A histidine sits in the middle of this binding site, on a stretch of beta sheet that it shares with aromatic, aliphatic and positively charged side chains. The target is the protein export chaperone SecB from Bacteroidota, and the binder is a nanobody of 113 residues. All structures and binding outcomes here come from computation, and none has been measured.

Target sequence: MSNPSTSNIQFESFSVRESHIKFNEPGKYKINIQFTPKGYIFINLNQFHLKLDVNIKDAEDKFEIKLSTISVFTYPEEASVDEYKQSLFILNAPAIVFPYIRAYISSLTALSGMPTLTLPTLNMANLGEELKANLSEVLD

Starting nanobody: QVQLQESGGGLVQPGGSLRLSCAASGTTFGLLAVGWYRQAPGKERELVASILIGDKKKYAESVEGRFTISRDNVKNTLYLQMNSLKPEDTAMYYCRDYYEDSWGQGTQVTVSS

Predicted complex (target, then binder):
Amino acid sequence: MSNPSTSNIQFESFSVRESHIKFNEPGKYKINIQFTPKGYIFINLNQFHLKLDVNIKDAEDKFEIKLSTISVFTYPEEASVDEYKQSLFILNAPAIVFPYIRAYISSLTALSGMPTLTLPTLNMANLGEELKANLSEVLD
Amino acid sequence: QVQLQESGGGLVQPGGSLRLSCAASGTTFGLLAVGWYRQAPGKERELVASILIGDKKKYAESVEGRFTISRDNVKNTLYLQMNSLKPEDTAMYYCRDYYEDSWGQGTQVTVSS
Repeated sequence: MSNPSTSNIQFESFSVRESHIKFNEPGKYKINIQFTPKGYIFINLNQFHLKLDVNIKDAEDKFEIKLSTISVFTYPEEASVDEYKQSLFILNAPAIVFPYIRAYISSLTALSGMPTLTLPTLNMANLGEELKANLSEVLD
Repeated sequence: QVQLQESGGGLVQPGGSLRLSCAASGTTFGLLAVGWYRQAPGKERELVASILIGDKKKYAESVEGRFTISRDNVKNTLYLQMNSLKPEDTAMYYCRDYYEDSWGQGTQVTVSS
């Protein structure tokens, strides 16, 4: 009956747990953006938690933004965790979360008296491969 | 890196009660996804109870109804209330932060007459 794609993973929440912005100088910026993804699969509770940290830094240290974020998803008891580790957890979940991070950074910079910074559209496949290497199963 | 320290263990008679505490410090998000584990001599470490975001809780079958997991996010402390203790509950008890994959050093609980 159900499609094993996005209809079988439910986004529950997004939260920013830590947010740091440092603005040293105005000027032209040469931006470097780094994501650090980790995933946690709580087998007996049917939850997937995506920890997605972002560091945005000017090459000459004129500013820096650091975010630590946690997103919570639930999935059906009958789901195949092994199949989800190859698809929904590493592709669909980050794709759901990324717009929240983009909106947060745009709002943060705009409200901080800086020129608004909007993250570009990113290739989710590269992020998904890194996340796949950083999945943990919690058998609790 | 989060640092975890357990306390509250000790010697107690069968049927007695103890309350374990786990204090968290460091640069963590706090105690959002945490649990208690125990290890008796010669046995593997086993889950006792866990608590996740939204207070989603899970207990091992052997302790359900007798133990209660809780946390105080203001004090950054995880608790385990242990009632109706039995000799088979004798073990070293550890707290764990799942996001940091960090463990405390443990506190000994001994249930003996």

Residues are numbered sequentially along each chain, not by an antibody scheme. At the start, the binder's CDR1 loop places Phe29 and Leu32 against target Arg17. In CDR2, Leu52 rests on target Phe42, Leu45 and the central His49. In CDR3, Tyr98 meets target Phe42 and Val138, while Tyr99 hydrogen-bonds to target Tyr40 and His49. Every replacement is in the binder, and each variant is built from and compared with the reference, the best design so far.

What happens with p.Ser50Gly + p.Leu52Ile + p.Tyr99Phe? Predicted affinity decreases. Binder Phe99 still lies against target Tyr40, His49 and Ile70, but it lacks the hydroxyl that bonded to His49, and the backbone bond to Tyr40 also goes as the nanobody shifts. Binder Ile52 trades target His49 for Gln47, and position 50 stays marginal. The lost hydrogen bonds are a plausible cause, though the three replacements cannot be separated here.

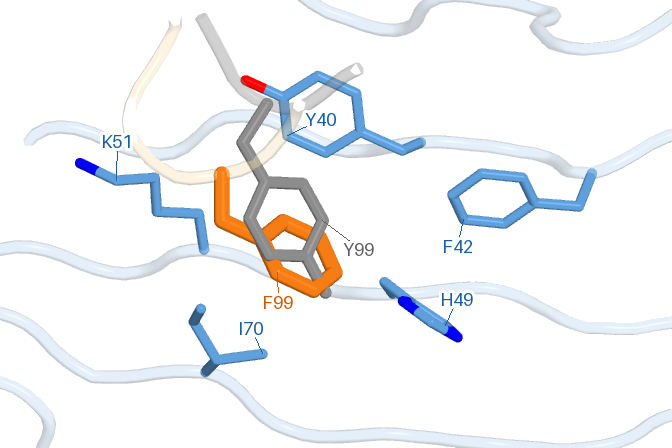
The p.Tyr99Phe replacement, with the old side chain gray, the new one orange, and target Tyr40, His49 and Ile70 blue. Dashes in these pictures mark polar contacts in a single prediction; the discussion ignores those that don't recur across predictions.

What does p.Thr28Ile do on its own? It gives a much poorer predicted binder. Neither threonine nor isoleucine at this CDR1 position holds a lasting contact with the target. Neighboring Phe29 loses target Lys51 and binder Ile53 gains target Val72, but these small shifts do not explain so large a decline.

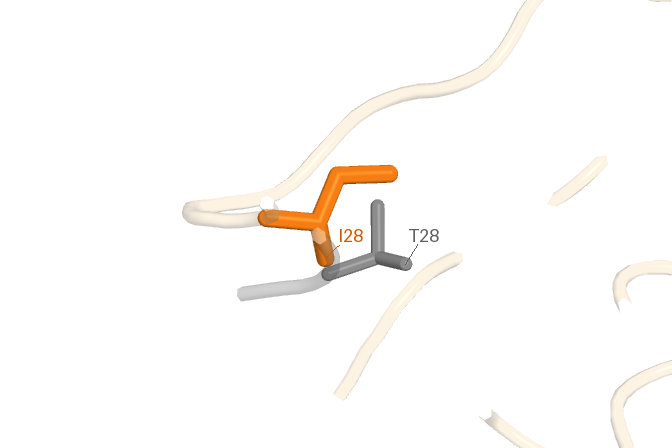
The p.Thr28Ile replacement, with no target residue near enough to draw.

How does p.Ile53Pro in CDR2 fare? The modelled interface deteriorates. Isoleucine leaned on target Ile70, whereas proline meets target His49. Binder Phe29 exchanges target Lys51 for Glu18, and binder Lys56 leaves target Leu45. Proline restricts the backbone, which may alter how the loop sits.

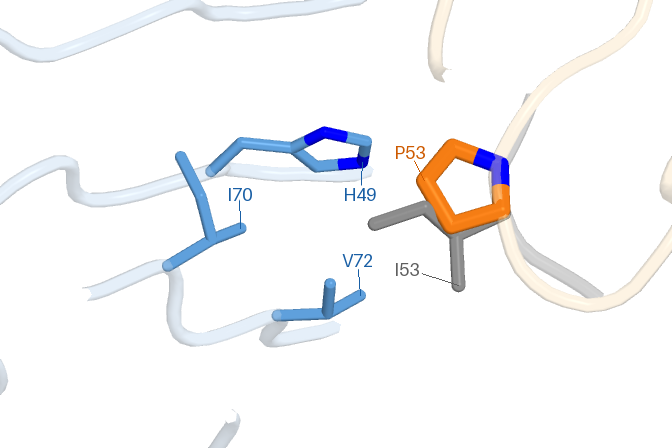
The p.Ile53Pro replacement beside target His49, Ile70 and Val72.

What follows from p.Lys58Leu? Predicted affinity increases, and this variant becomes the reference. Both side chains at this CDR2 position lie against target Leu45, so the partner is unchanged. Leucine may suit that hydrophobic neighbor better than lysine does, although no new contact accounts for the gain.

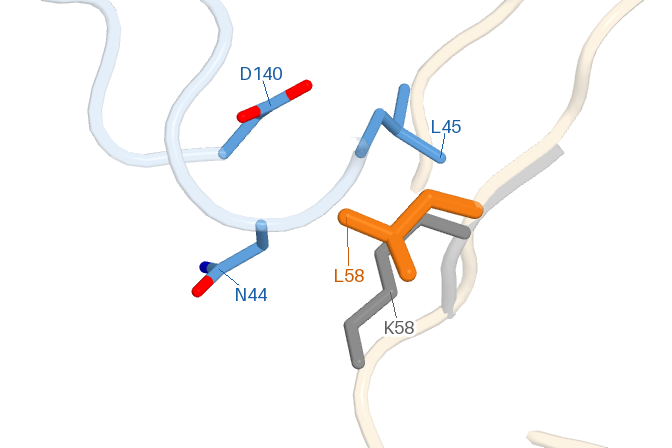
The p.Lys58Leu replacement near target Asn44, Leu45 and Asp140.

What is the effect of p.Thr28Ile + p.Ile53Leu + p.Leu58Arg? The modelled interface deteriorates sharply. Binder Ile28 now reaches target Arg17, Leu53 settles on target Val72 where isoleucine only grazed it, and Arg58 keeps target Leu45 while bonding to the backbone of Asn44. These contacts do not explain the loss. Suspicion falls on p.Thr28Ile, which was very harmful alone, but this variant does not isolate it.

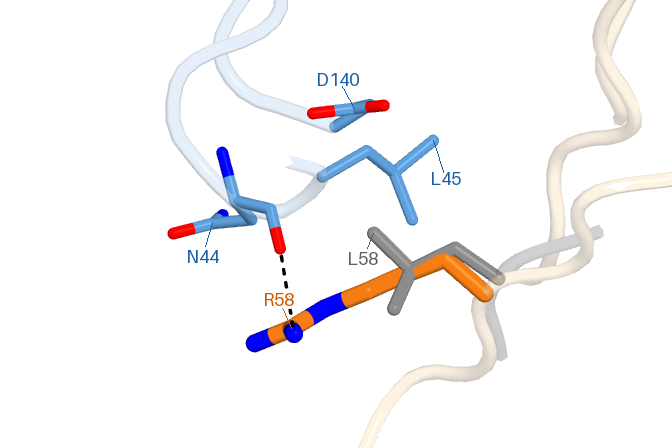
The p.Leu58Arg replacement with target Asn44, Leu45 and Asp140.

How does p.Thr28Lys + p.Leu52Lys + p.Tyr98Leu compare? It is a far poorer predicted binder. Binder Leu98 only skims target Phe42 and Val138, which tyrosine covered. Binder Lys52 gives up target His49 and bonds to the backbone of Asp140, while position 28 remains peripheral. Removing an aromatic ring and bringing a charge beside target Phe42 and Leu45 probably cost more than new hydrogen bonds return.

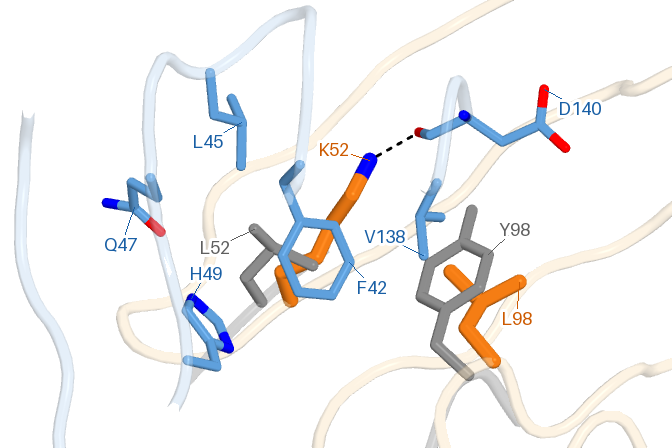
A view of p.Leu52Lys + p.Tyr98Leu with target Phe42, Leu45, Val138 and Asp140.

What comes of p.Thr28Ser + p.Phe29Tyr + p.Ser50Gly? Predicted affinity decreases. Binder Tyr29 keeps target Arg17 and Lys51 but loses Ser68, and binder Ser28 and Gly50 hardly reach the target. In CDR2, Lys56 and Leu58 both come away from target Leu45. That loosening may matter, though no single replacement can be blamed.

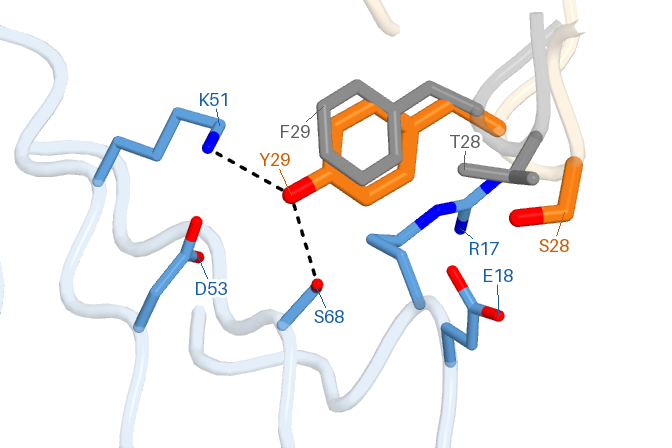
A view of p.Thr28Ser + p.Phe29Tyr with target Arg17, Glu18, Lys51 and Ser68.

What happens with p.Leu32Phe + p.Tyr99Trp? Predicted affinity decreases greatly, and the nanobody can no longer be placed reliably. In the reference, binder Leu32 touches target Arg17, and binder Tyr99 fits among target Tyr40, His49 and Ile70. Both new side chains are larger, so crowding is possible, but there are no dependable contacts to confirm it.

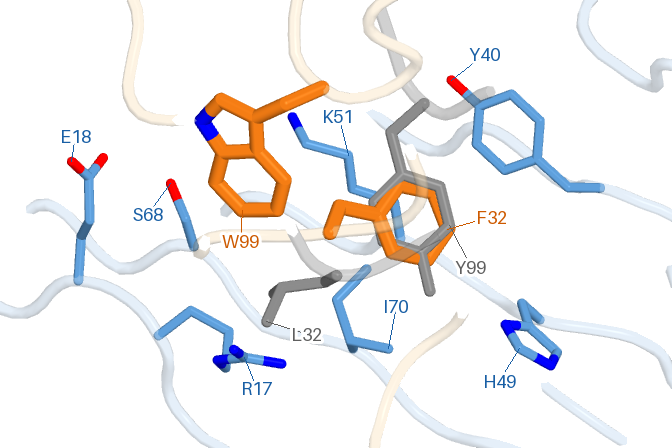
A view of p.Leu32Phe + p.Tyr99Trp with target Arg17, Tyr40, His49 and Ile70.

How does p.Leu32Glu + p.Ala33Ile + p.Leu52His fare? This is a much poorer predicted binder, with no trustworthy bound arrangement. Binder Leu32 previously met target Arg17, while binder Ala33 brushed target Phe42 and Leu52 pressed against it. Extra bulk and polarity near that ring could be responsible. The glutamate's own effect is unknown.

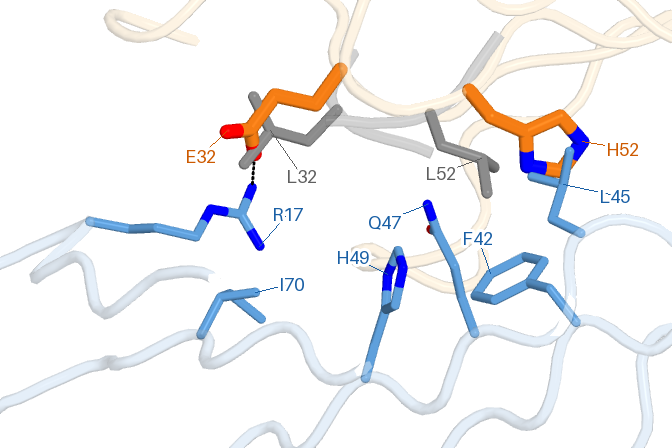
A view of p.Leu32Glu + p.Leu52His with target Arg17, Phe42, Leu45 and His49.

What does p.Phe29Tyr + p.Leu32Asp do? The modelled interface improves, and both replacements join Leu58 in the reference. Where leucine simply lay against target Arg17, binder Asp32 forms a salt bridge with it. Binder Tyr29 keeps a ring on target Arg17 and Lys51 and adds a hydrogen bond to target Asp53. Charge pairing is an attractive explanation, particularly as Tyr29 also appeared in a poorer variant, but either replacement may contribute.

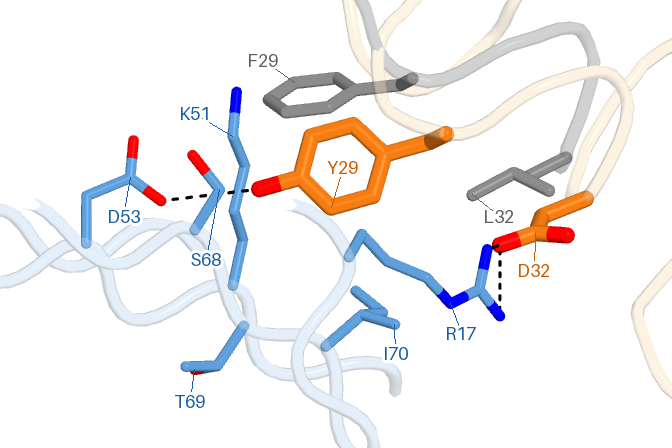
A view of p.Phe29Tyr + p.Leu32Asp with target Arg17, Lys51, Asp53 and Ile70.

What follows from p.Asp32Lys + p.Ala33Pro? Predicted affinity decreases steeply, and the structure of the complex becomes uncertain. A positive side chain replaces the acid that paired with target Arg17, which would be expected to turn attraction into repulsion. Proline, replacing the alanine against target Phe42, may also distort CDR1.

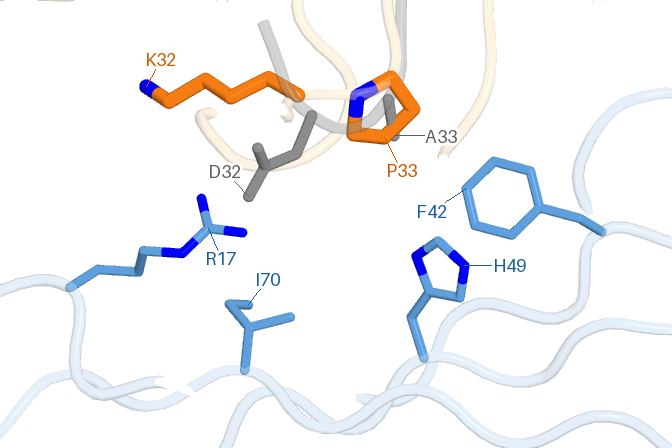
A view of p.Asp32Lys + p.Ala33Pro with target Arg17, Phe42, His49 and Ile70.

How does p.Lys57Thr + p.Asp101Asn compare? Predicted affinity is essentially unchanged, so the reference stays. Binder position 57 only brushes target Leu45 with either side chain, and position 101 has no stable partner on the target. Some contacts with target Leu139 disappear at no evident cost, suggesting that this edge of the site is tolerant.

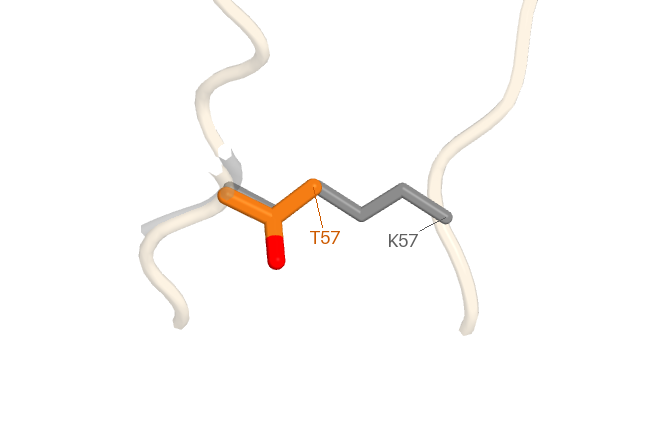
The p.Lys57Thr replacement, with no target residue within drawing range.

What is the effect of p.Ser50Tyr? The variant is about as good a predicted binder as the reference and is not carried forward. Serine touched target Leu139, whereas tyrosine reaches target Phe42, Leu45 and Val138. Meanwhile, binder Ala33 loses target Phe42 and binder Thr28 loses target Arg17. The ring appears to fit, with gains and losses perhaps cancelling.

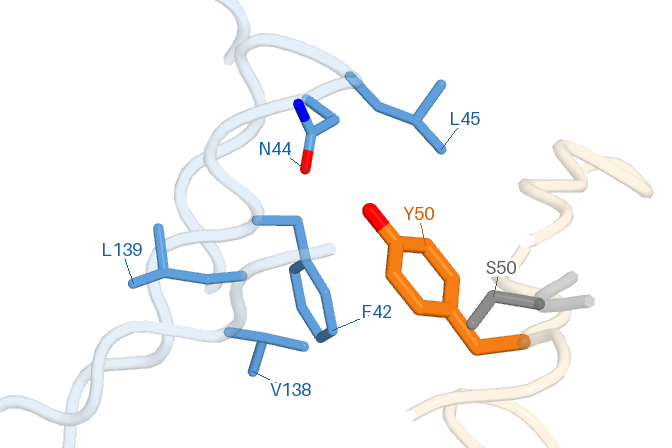
The p.Ser50Tyr replacement among target Phe42, Leu45, Val138 and Leu139.

What comes of p.Leu52Trp + p.Ile53Asn? The modelled interface deteriorates severely, leaving no credible placement for the nanobody. Binder Leu52 had covered target Phe42, Leu45 and Gln47, and binder Ile53 had covered target His49 and Val72. Tryptophan may be too large for the first patch, asparagine too polar for the second, or both.

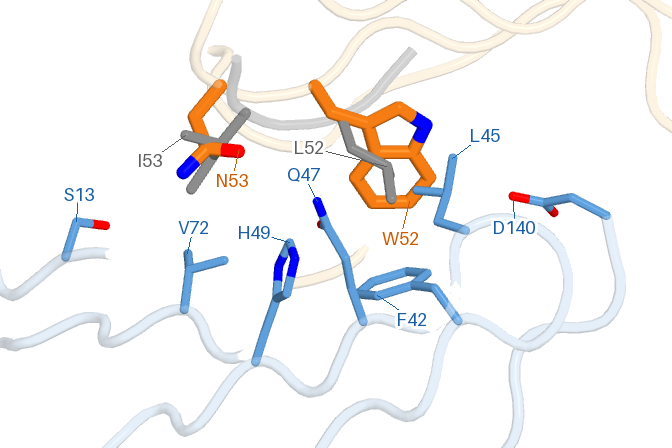
A view of p.Leu52Trp + p.Ile53Asn with target Phe42, Leu45, His49 and Val72.

What happens with p.Tyr29Asp + p.Ile53Leu + p.Leu58Arg? The result is a better predicted binder and becomes the reference. Binder Asp29 exchanges the tyrosine's contacts for a salt bridge with target Lys51. Binder Leu53 keeps target His49 and Val72, adds Ile70, and bonds through its backbone to target Gln47. Binder Arg58 stays against target Asn44 and Leu45 and bonds to the backbone of Asp140. Each could help. The same CDR2 replacements fared badly alongside p.Thr28Ile, which strengthens the case against that isoleucine, although the rest of CDR1 also differs.

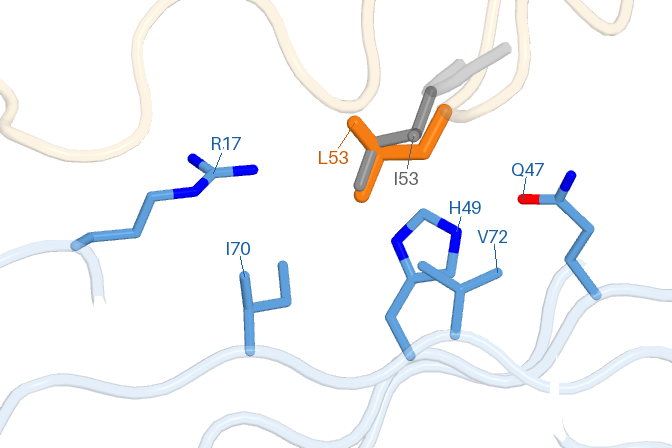
The p.Ile53Leu replacement with target Gln47, His49, Ile70 and Val72.

What does p.Tyr99Phe do on its own? Predicted affinity decreases sharply. Binder Phe99 preserves the backbone bond to target Tyr40 and the contacts with Tyr40, His49, Lys51 and Ile70, and even adds target Phe42. What disappears is the hydrogen bond to target His49. Since only a hydroxyl is removed, that bond is very likely important.

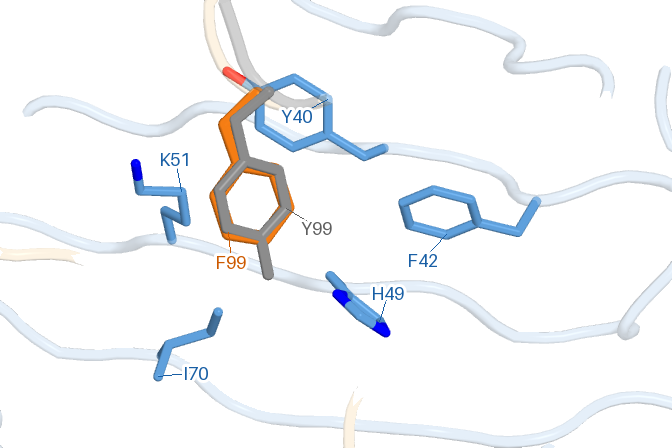
The p.Tyr99Phe replacement among target Tyr40, Phe42, His49, Lys51 and Ile70.

How does p.Asp29Val + p.Leu53Gly fare? It is a far poorer predicted binder. Binder Val29 touches target Arg17 and Ile70 and makes a backbone bond to the arginine, but cannot form the salt bridge with target Lys51. Binder Gly53 retains the backbone bond to target Gln47 yet has no side chain to cover His49, Ile70 and Val72. Either loss could underlie the decline.

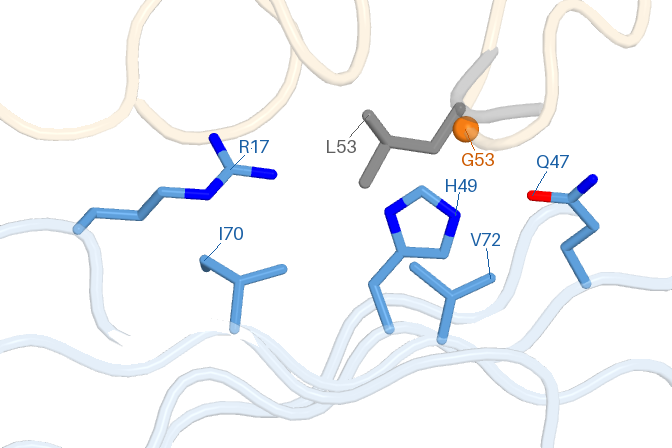
The p.Leu53Gly replacement beside target Gln47, His49, Ile70 and Val72.

What follows from p.Leu53Pro? The modelled interface deteriorates greatly. Proline still contacts target His49, Ile70 and Val72, but the backbone bond to target Gln47 is gone, consistent with proline's lack of an amide hydrogen. Binder Leu52 also loses target Leu45 and Gln47, and binder Arg71 comes close to the similarly charged target Arg17. Proline was unfavorable here even before that bond appeared, so an altered loop shape probably contributes.

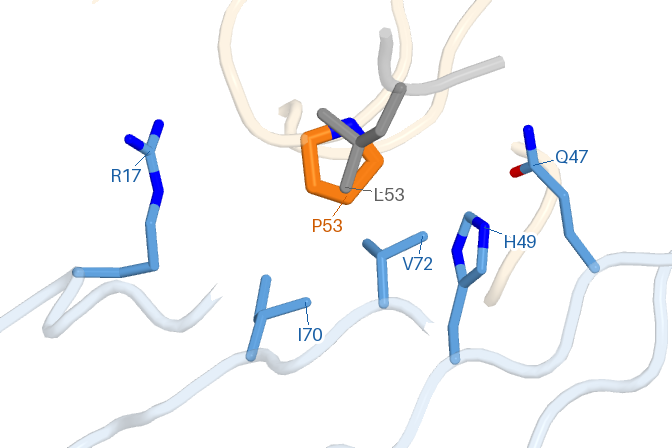
The p.Leu53Pro replacement with target Arg17, Gln47, His49, Ile70 and Val72.

The best design overall differs from the start by p.Phe29Asp + p.Leu32Asp + p.Ile53Leu + p.Lys58Arg. It is a far better predicted binder than the starting nanobody, and its interface is modelled with confidence.

Final nanobody: QVQLQESGGGLVQPGGSLRLSCAASGTTDGLDAVGWYRQAPGKERELVASILLGDKKRYAESVEGRFTISRDNVKNTLYLQMNSLKPEDTAMYYCRDYYEDSWGQGTQVTVSS

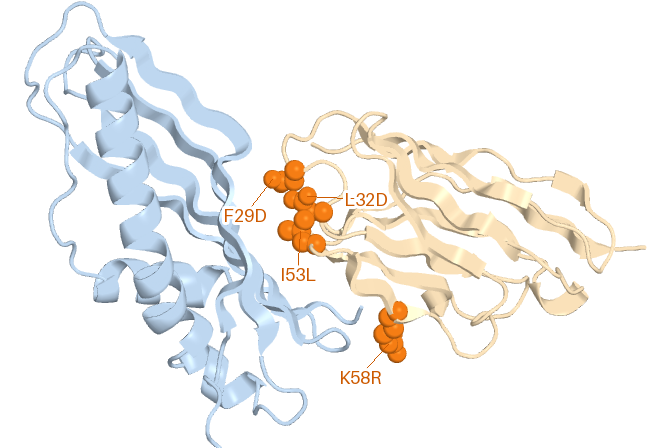
The whole final complex, with the target pale blue, the binder pale orange, and side chains that differ from the start as orange spheres.

Against this target, the predictions favor a binder that combines acidic CDR1 residues with a hydrophobic CDR2 and an aromatic CDR3. The clearest single preference is tyrosine at binder position 99, whose hydroxyl bonds to target His49. Aspartates at binder positions 29 and 32 pair with target Lys51 and Arg17, respectively. Leucine at binder position 52 covers target Phe42 and Leu45, while leucine at 53 covers target His49, Ile70 and Val72 and leaves its backbone free to bond to Gln47. Binder Tyr98 lies over target Phe42 and Val138, and position 58 suits a side chain that can rest along target Leu45, such as leucine or arginine. Several of these preferences rest on combined replacements, so their individual weights are uncertain.

The predictions argue most directly against phenylalanine at binder position 99, proline at 53 and isoleucine at 28. With less certainty, they also disfavor a positive or aromatic residue at 32, anything bulkier than alanine at 33, a large or polar residue at 52, glycine or asparagine at 53, and loss of the ring at 98.